# Exploring a minibinder against nicotinamide riboside kinase 1

The surface this binder covers on nicotinamide riboside kinase 1, from stick insects (Phasmatodea), is a patchwork of helix and loop that mixes hydrophobic side chains, charges and exposed backbone. The 75-residue minibinder meets it with its second and third helices. All structures and binding outcomes here are computed predictions, with none measured at the bench.

Target: MWLVVGISGVTCGGKSTLAKALHQALPGSRIISQDDYFLPEDSSRHILVPEMNHFNWEIMSSLDMEKMEIAISDILSTVPPVNKCPCIDTFPQVLIIEGFLILNYPPLLNLCQLKYYITLTREQCLLRRISRVYNPPDVPGYFEKCVWPEYVAHRDKVLGAVADVKVLDGSEDMETMIEHVFQDVKGFTQEVNNFSLSKVE

Starting binder: NEEARLMAELESLMSPEDYEHFKQILPAVRQRLEAAYAGDKASARKRARRKAFHDRIIVMNAEIMLDIVRAKLAQ

Modelled complex:
Amino acid sequence: MWLVVGISGVTCGGKSTLAKALHQALPGSRIISQDDYFLPEDSSRHILVPEMNHFNWEIMSSLDMEKMEIAISDILSTVPPVNKCPCIDTFPQVLIIEGFLILNYPPLLNLCQLKYYITLTREQCLLRRISRVYNPPDVPGYFEKCVWPEYVAHRDKVLGAVADVKVLDGSEDMETMIEHVFQDVKGFTQEVNNFSLSKVE
Amino acid sequence: NEEARLMAELESLMSPEDYEHFKQILPAVRQRLEAAYAGDKASARKRARRKAFHDRIIVMNAEIMLDIVRAKLAQ
Repeated sequence: MWLVVGISGVTCGGKSTLAKALHQALPGSRIISQDDYFLPEDSSRHILVPEMNHFNWEIMSSLDMEKMEIAISDILSTVPPVNKCPCIDTFPQVLIIEGFLILNYPPLLNLCQLKYYITLTREQCLLRRISRVYNPPDVPGYFEKCVWPEYVAHRDKVLGAVADVKVLDGSEDMETMIEHVFQDVKGFTQEVNNFSLSKVE
Repeated sequence: NEEARLMAELESLMSPEDYEHFKQILPAVRQRLEAAYAGDKASARKRARRKAFHDRIIVMNAEIMLDIVRAKLAQ
């Protein structure tokens, strides 16, 4: 049985780092990154920001979400080999989905049993973003015009509409965030076990 | 040590076949965690903190398995 964990949030907030660390720490886990699903630069679906002569990469139309959805469905349709060890077969098999817009896309949102949204202050986000290399590179004003305003809009929609999303402080120690998620995985496993115990036949 | 306590409890509650299977999972996780830092030059203090965290991850995986085993025995 797959346990789907969605990790969303601010650019440079640690989504990919947290997801990779969880993948290393959880036996049998799989990981899918939304960053692998950006449309090619020559796609006609991109929206130009005219005053910058630069595409707005911070919106849903920059992503091939249909392709991402298919990739996730293919993983979820995988039937793991049945072990002869019933306890091992019950051990949670985690699919980690990470990306800045995964919880803003209902087909993916509805798959996630555990949901996290990583935040930073504007200043923390800016400092981290200027130290990274992007392709295409940011043009002057792109953070202020696109990156931060789009993030705020996406964040506010998720936090306003998704009741069971847990906010993580992206300035926190990564080990603290990993342990938090592990405790939630353990708690989810306990809830599944308690449901099975209460079931008649 | 916490790992040893959890593994002794698991051994007492699981069939020998199930225990041997799970017992092999934890070293594989530890090896994968350690491999992520292969070639990383770190101070002795940083390496000790990392090991303590890796130990904590192993413990948390064992705790998940113990929860499963206890639930099955309660059935």

Every edit is to the binder, and each mutant is compared with the parent sequence, the best design up to that point.

## 1. What is the effect of asparagine 1 to serine, asparagine 61 to leucine and methionine 65 to glutamine?

Predicted binding suffers greatly. Leu61 still touches the target's Phe91 and Phe182 but cannot make asparagine's hydrogen bond to the target's Ala25 backbone. The polar Gln65 loses the target's Ile88, while position 1 stays outside the interface. Either loss could contribute.

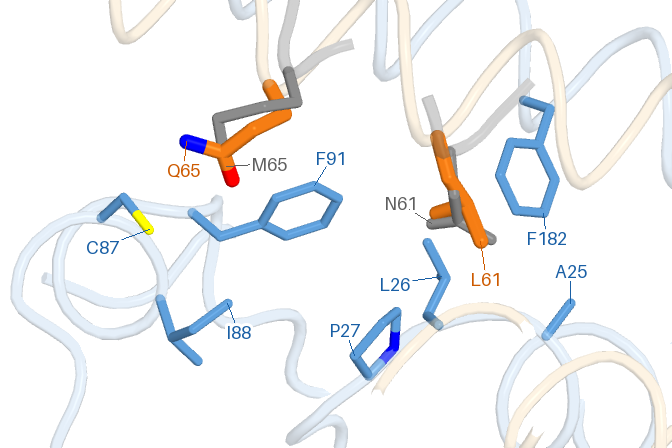
Binder edits asparagine 61 to leucine and methionine 65 to glutamine near Ala25, Ile88 and Phe91, with old side chains gray, new ones orange and target residues blue. Only one of the repeated predictions is pictured each time, with dashes for its possible hydrogen bonds; the text follows the consensus of the predictions, so the two can differ.

## 2. Do glutamate 17 to lysine, histidine 21 to glutamate, alanine 36 to serine and methionine 60 to phenylalanine leave predicted binding unchanged?

No, modelled binding goes down. His21 rested against the target's Cys85 and Ile88, whereas Glu21 only grazes that region, perhaps because a charge suits it poorly. Phe60 adds the target's Gln183, but binder residues 61 and 64 lose the target's Phe182. Positions 17 and 36 make little contact either way.

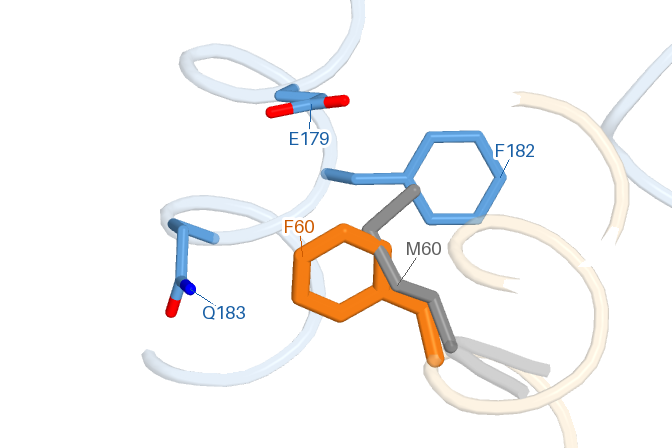
Methionine 60 to phenylalanine, beside the target's Glu179, Phe182 and Gln183.

## 3. What is expected from aspartate 18 to leucine and aspartate 67 to serine?

Binding is predicted to be impaired relative to the parent sequence. Ser67 gives up aspartate's salt bridge to the target's Lys186 and hydrogen bond to its Gln190. Leu18 trades the target's Cys85 for Cys87, which the binder's Met65 and Val69 no longer touch.

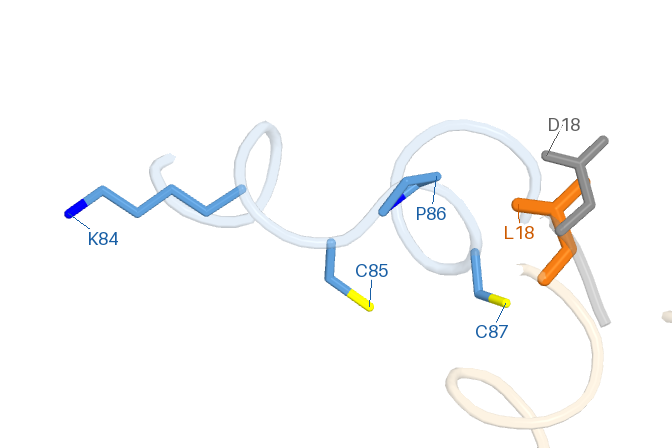
Aspartate 18 to leucine, near the target's Cys85 and Cys87.

## 4. Is weaker binding predicted with phenylalanine 53 to tryptophan, arginine 56 to methionine, alanine 74 to glycine and glutamine 75 to phenylalanine?

Yes, much weaker binding is predicted, and the mutant cannot be placed reliably, so its contacts are unknown. Methionine cannot replace Arg56's salt bridge to the target's Glu179. The other edits alter residues that touched the target's Glu175, Ile178 and Leu197.

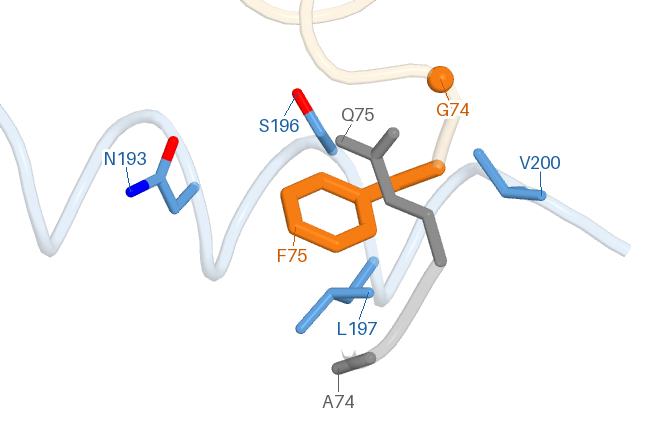
Alanine 74 to glycine and glutamine 75 to phenylalanine, near the target's Asn193 and Leu197.

## 5. Do histidine 21 to phenylalanine, arginine 32 to tryptophan, alanine 36 to leucine and aspartate 67 to tryptophan disrupt modelled association?

Yes, predicted association is severely disrupted, leaving no dependable model of the complex. In the parent sequence, Arg32 hydrogen-bonds to the backbone of the target's His23 and Gln24, and Asp67 pairs with the target's Lys186. Bulky, uncharged tryptophans probably serve these roles poorly.

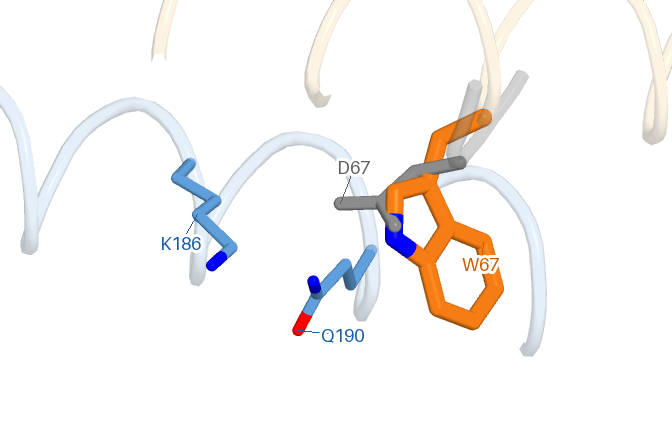
Aspartate 67 to tryptophan, beside the target's Lys186 and Gln190.

## 6. How do phenylalanine 53 to histidine and methionine 60 to phenylalanine affect predicted binding?

Computed binding is essentially unaltered, so the parent sequence stays. His53 keeps phenylalanine's contacts with the target's Glu175 and Ile178 and adds a hydrogen bond to its Glu179. Phe60 reaches the target's Gln183, but binder residues 61 and 64 again lose its Phe182. Gains and losses may cancel.

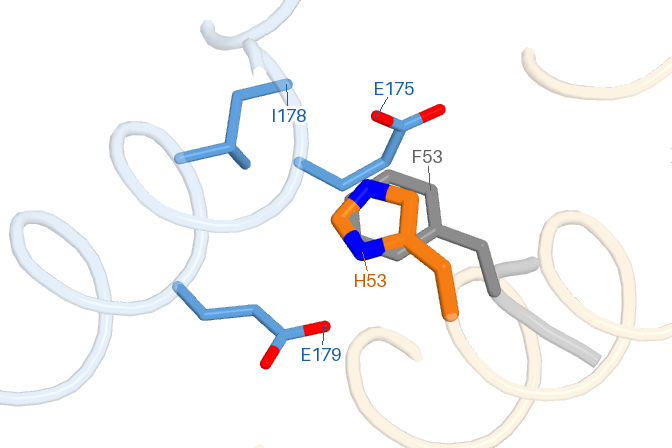
Phenylalanine 53 to histidine, beside the target's Glu175, Ile178 and Glu179.

## 7. Is computed binding unchanged by phenylalanine 53 to histidine and asparagine 61 to histidine?

No, predicted binding goes up, and both edits enter the parent sequence. His53 again hydrogen-bonds to the target's Glu179. His61 keeps the bond to the target's Ala25 backbone, and its ring plausibly suits the target's neighbouring Phe91 and Phe182. The binder's Glu63 also gains a salt bridge to the target's Lys186. Neither edit is tested alone.

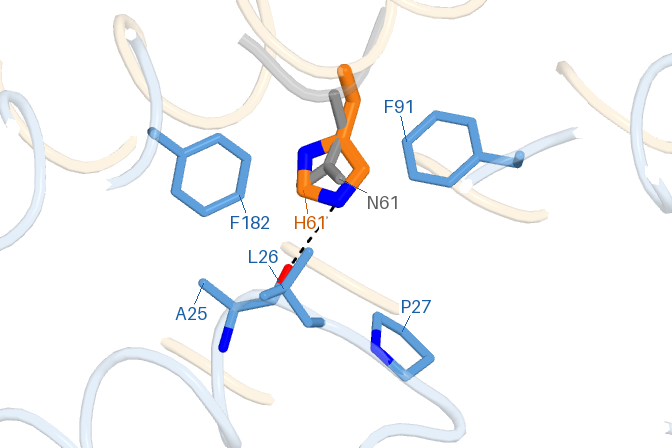
Asparagine 61 to histidine, among the target's Ala25, Phe91 and Phe182.

## 8. What outcome is expected for phenylalanine 22 to tryptophan, isoleucine 64 to aspartate and isoleucine 68 to phenylalanine?

Binding is expected to be far poorer, and no trustworthy bound arrangement emerges. Both isoleucines lay against the target's Phe91 and Thr189, so aspartate may force a charge into a greasy patch and phenylalanine may crowd it. Phe22 only brushed the target's Ile88.

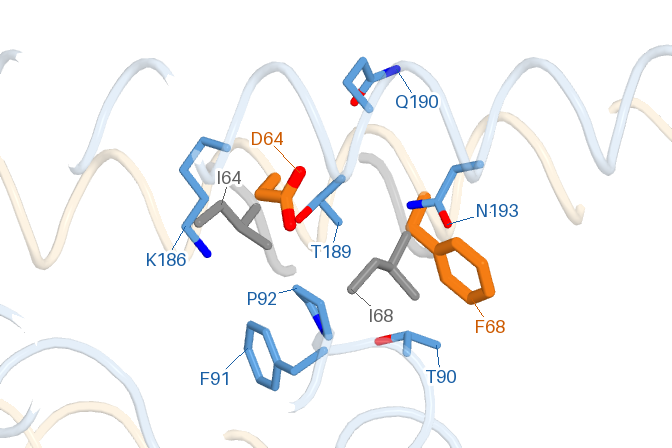
Isoleucine 64 to aspartate and isoleucine 68 to phenylalanine, near the target's Phe91 and Thr189.

## 9. Are asparagine 1 to serine, serine 12 to glutamate and methionine 60 to phenylalanine expected to weaken binding?

No, better binding is predicted, and all three edits carry forward. The contacts do not explain why: positions 1 and 12 lie outside the interface, and Phe60 meets the target's Glu179, Phe182 and Gln183 just as methionine does in the parent sequence. Given mutants 2 and 6, any benefit of Phe60 may depend on its neighbours.

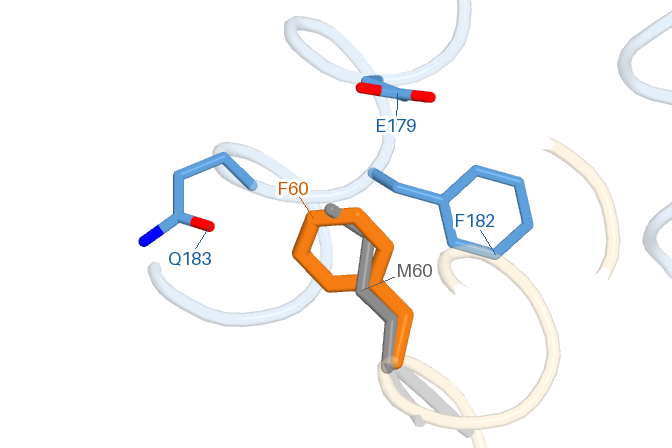
Methionine 60 to phenylalanine, with the target's Glu179, Phe182 and Gln183.

## 10. Is predicted association disrupted by phenylalanine 60 to glutamine, histidine 61 to phenylalanine, alanine 71 to valine and lysine 72 to methionine?

Yes, modelled association falls sharply, with no credible placement of the binder. Phe61 cannot donate histidine's hydrogen bond to the target's Ala25, nor Met72 lysine's to the target's Thr90. Gln60 also removes a ring from beside the target's Phe182. The blame cannot be apportioned.

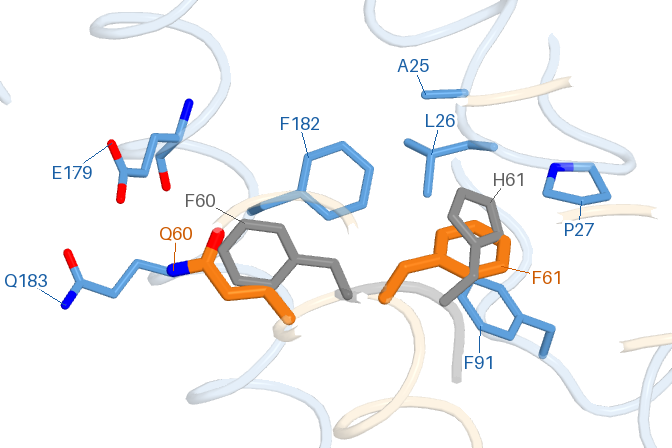
Phenylalanine 60 to glutamine and histidine 61 to phenylalanine, near the target's Ala25, Phe91 and Phe182.

## 11. What do isoleucine 25 to methionine, leucine 33 to methionine, histidine 54 to isoleucine and lysine 72 to arginine do to modelled binding?

Predicted binding improves, and this mutant becomes the parent sequence. The edited residues gain no contacts: Met25 loses the target's Ile88, Met33 its Gln24 and Arg72 its Thr90, while position 54 stays clear. The benefit may be indirect, since the binder's Tyr37 now hydrogen-bonds to the target's Glu175, and binder residues Val29 and Ile64 regain the target's Ala25 and Pro92, respectively.

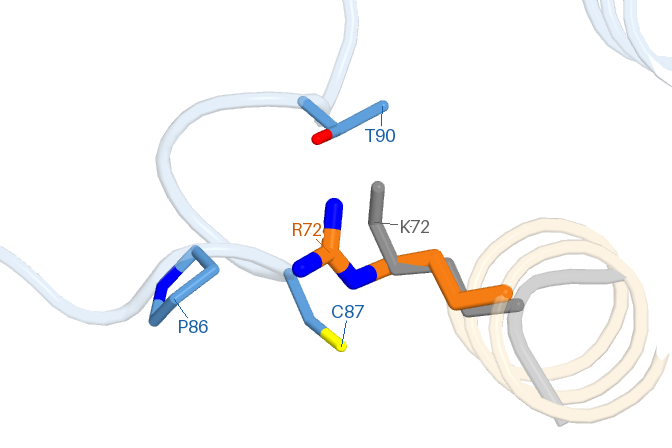
Lysine 72 to arginine, beside the target's Pro86, Cys87 and Thr90.

## 12. Does predicted binding stay the same with alanine 36 to glycine, lysine 41 to glycine, arginine 45 to alanine and phenylalanine 60 to histidine?

No, computed binding drops steeply, for reasons the contacts leave unclear. His60 touches the target's Phe182 and Gln183 as phenylalanine did, and the other positions make little or no contact. The more polar ring may fit less well, or the glycines may loosen the binder's fold.

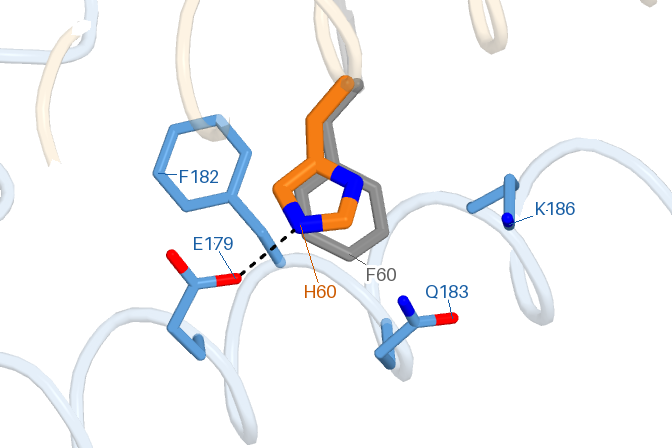
Phenylalanine 60 to histidine, near the target's Phe182 and Gln183.

## 13. What is the expected result of glutamate 63 to lysine and aspartate 67 to tyrosine?

Binding is predicted to be much impaired. Lys63 replaces a salt bridge to the target's Lys186 with a nearby like charge, which probably repels it. Tyr67 reaches the target's Leu197 and hydrogen-bonds to its Asn194, but gives up aspartate's bonds to the target's Gln190 and Asn193.

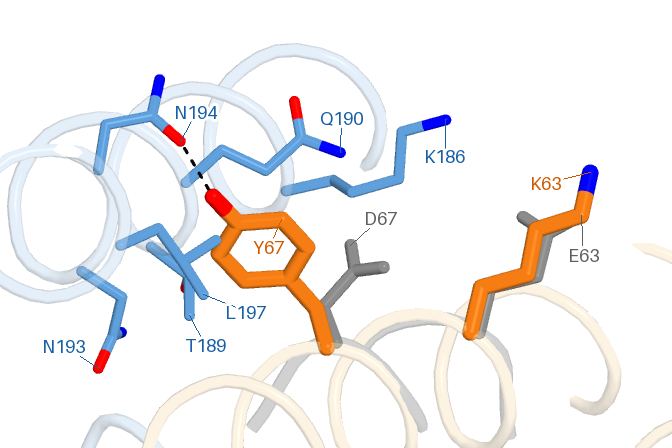
Glutamate 63 to lysine and aspartate 67 to tyrosine, near the target's Lys186, Gln190 and Asn194.

## 14. Would a mutant with tyrosine 37 to aspartate, arginine 56 to serine, glutamate 63 to glutamine and isoleucine 64 to valine be expected to bind less well?

Yes, far weaker binding is predicted. Asp37 loses the hydrogen bond to the target's Glu175, while Ser56 and Gln63 forfeit salt bridges to its Glu179 and Lys186. The shorter Val64 no longer reaches the target's Pro92 or Thr189. New polar contacts from the binder's Arg49 and Arg50 apparently cannot compensate.

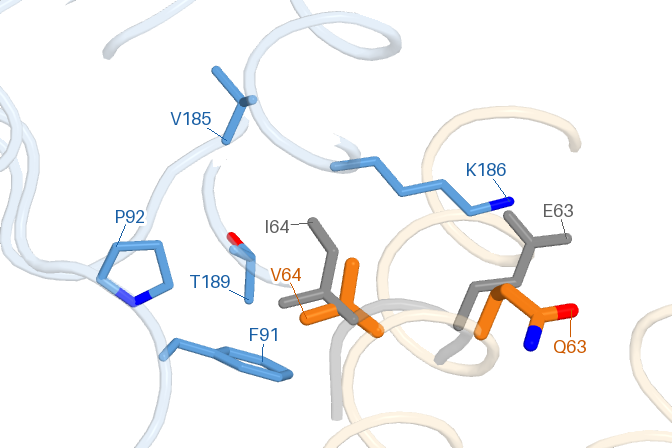
Glutamate 63 to glutamine and isoleucine 64 to valine, near the target's Pro92, Lys186 and Thr189.

## 15. Do histidine 53 to tyrosine, histidine 61 to leucine and methionine 65 to isoleucine disrupt computed association?

Yes, predicted association is badly disrupted. Tyr53 and Leu61 stay in contact but lose their hydrogen bonds to the target's Glu179 and Ala25, respectively. Ile65, branched and shorter than methionine, keeps the target's Phe91 but misses its Cys87 and Ile88. Similar losses at 61 and 65 accompany the decline of mutant 1.

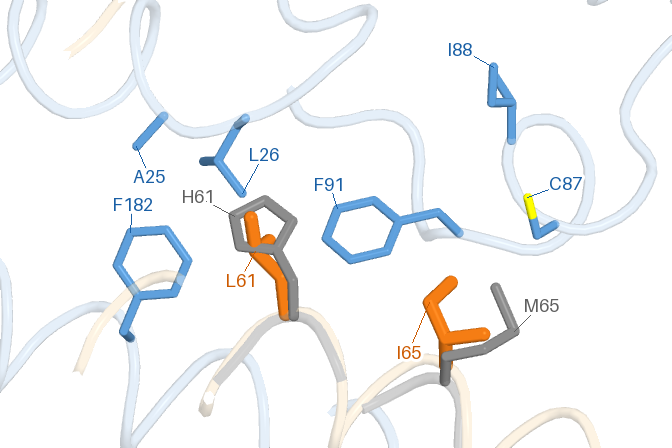
Histidine 61 to leucine and methionine 65 to isoleucine, near the target's Ala25, Cys87, Ile88 and Phe91.

## What does this target want from a binder?

The best design is mutant 11, which includes the edits of mutants 7 and 9. It has a confidently modelled interface and is predicted to bind far better than the starting binder.

Final binder: SEEARLMAELEELMSPEDYEHFKQMLPAVRQRMEAAYAGDKASARKRARRKAHIDRIIVFHAEIMLDIVRARLAQ

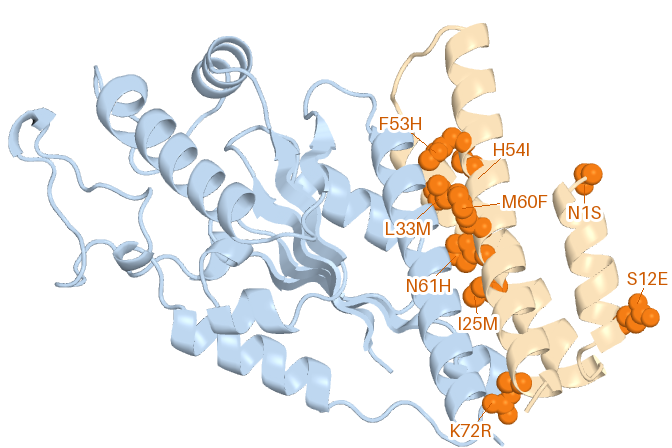
The final complex, with the target pale blue, the binder pale orange and side chains that differ from the start as orange spheres.

Because edits come in groups, preferences at single positions remain inferences. The predictions favor a hydrophobic core on the binder's third helix: Ile64, Met65 and Ile68 around the target's Phe91, with methionine reaching its Cys87 and Ile88, and Phe60 against its Phe182. Position 61 appears to need a hydrogen-bond donor for the target's Ala25 backbone, a role histidine fills.

Around that core, they favor complementary polar groups. The binder's His53 and Arg56 engage the target's Glu179, Glu63 pairs with the target's Lys186, and Asp67 bonds to the target's Gln190. From the second helix, Arg32 holds the target's backbone at His23 and Gln24, and Tyr37 bonds to the target's Glu175.

The predictions argue against purely hydrophobic residues at binder position 61, a charged or shorter side chain at 64, glutamine or isoleucine at 65, and removing or reversing the charges at 56, 63 and 67.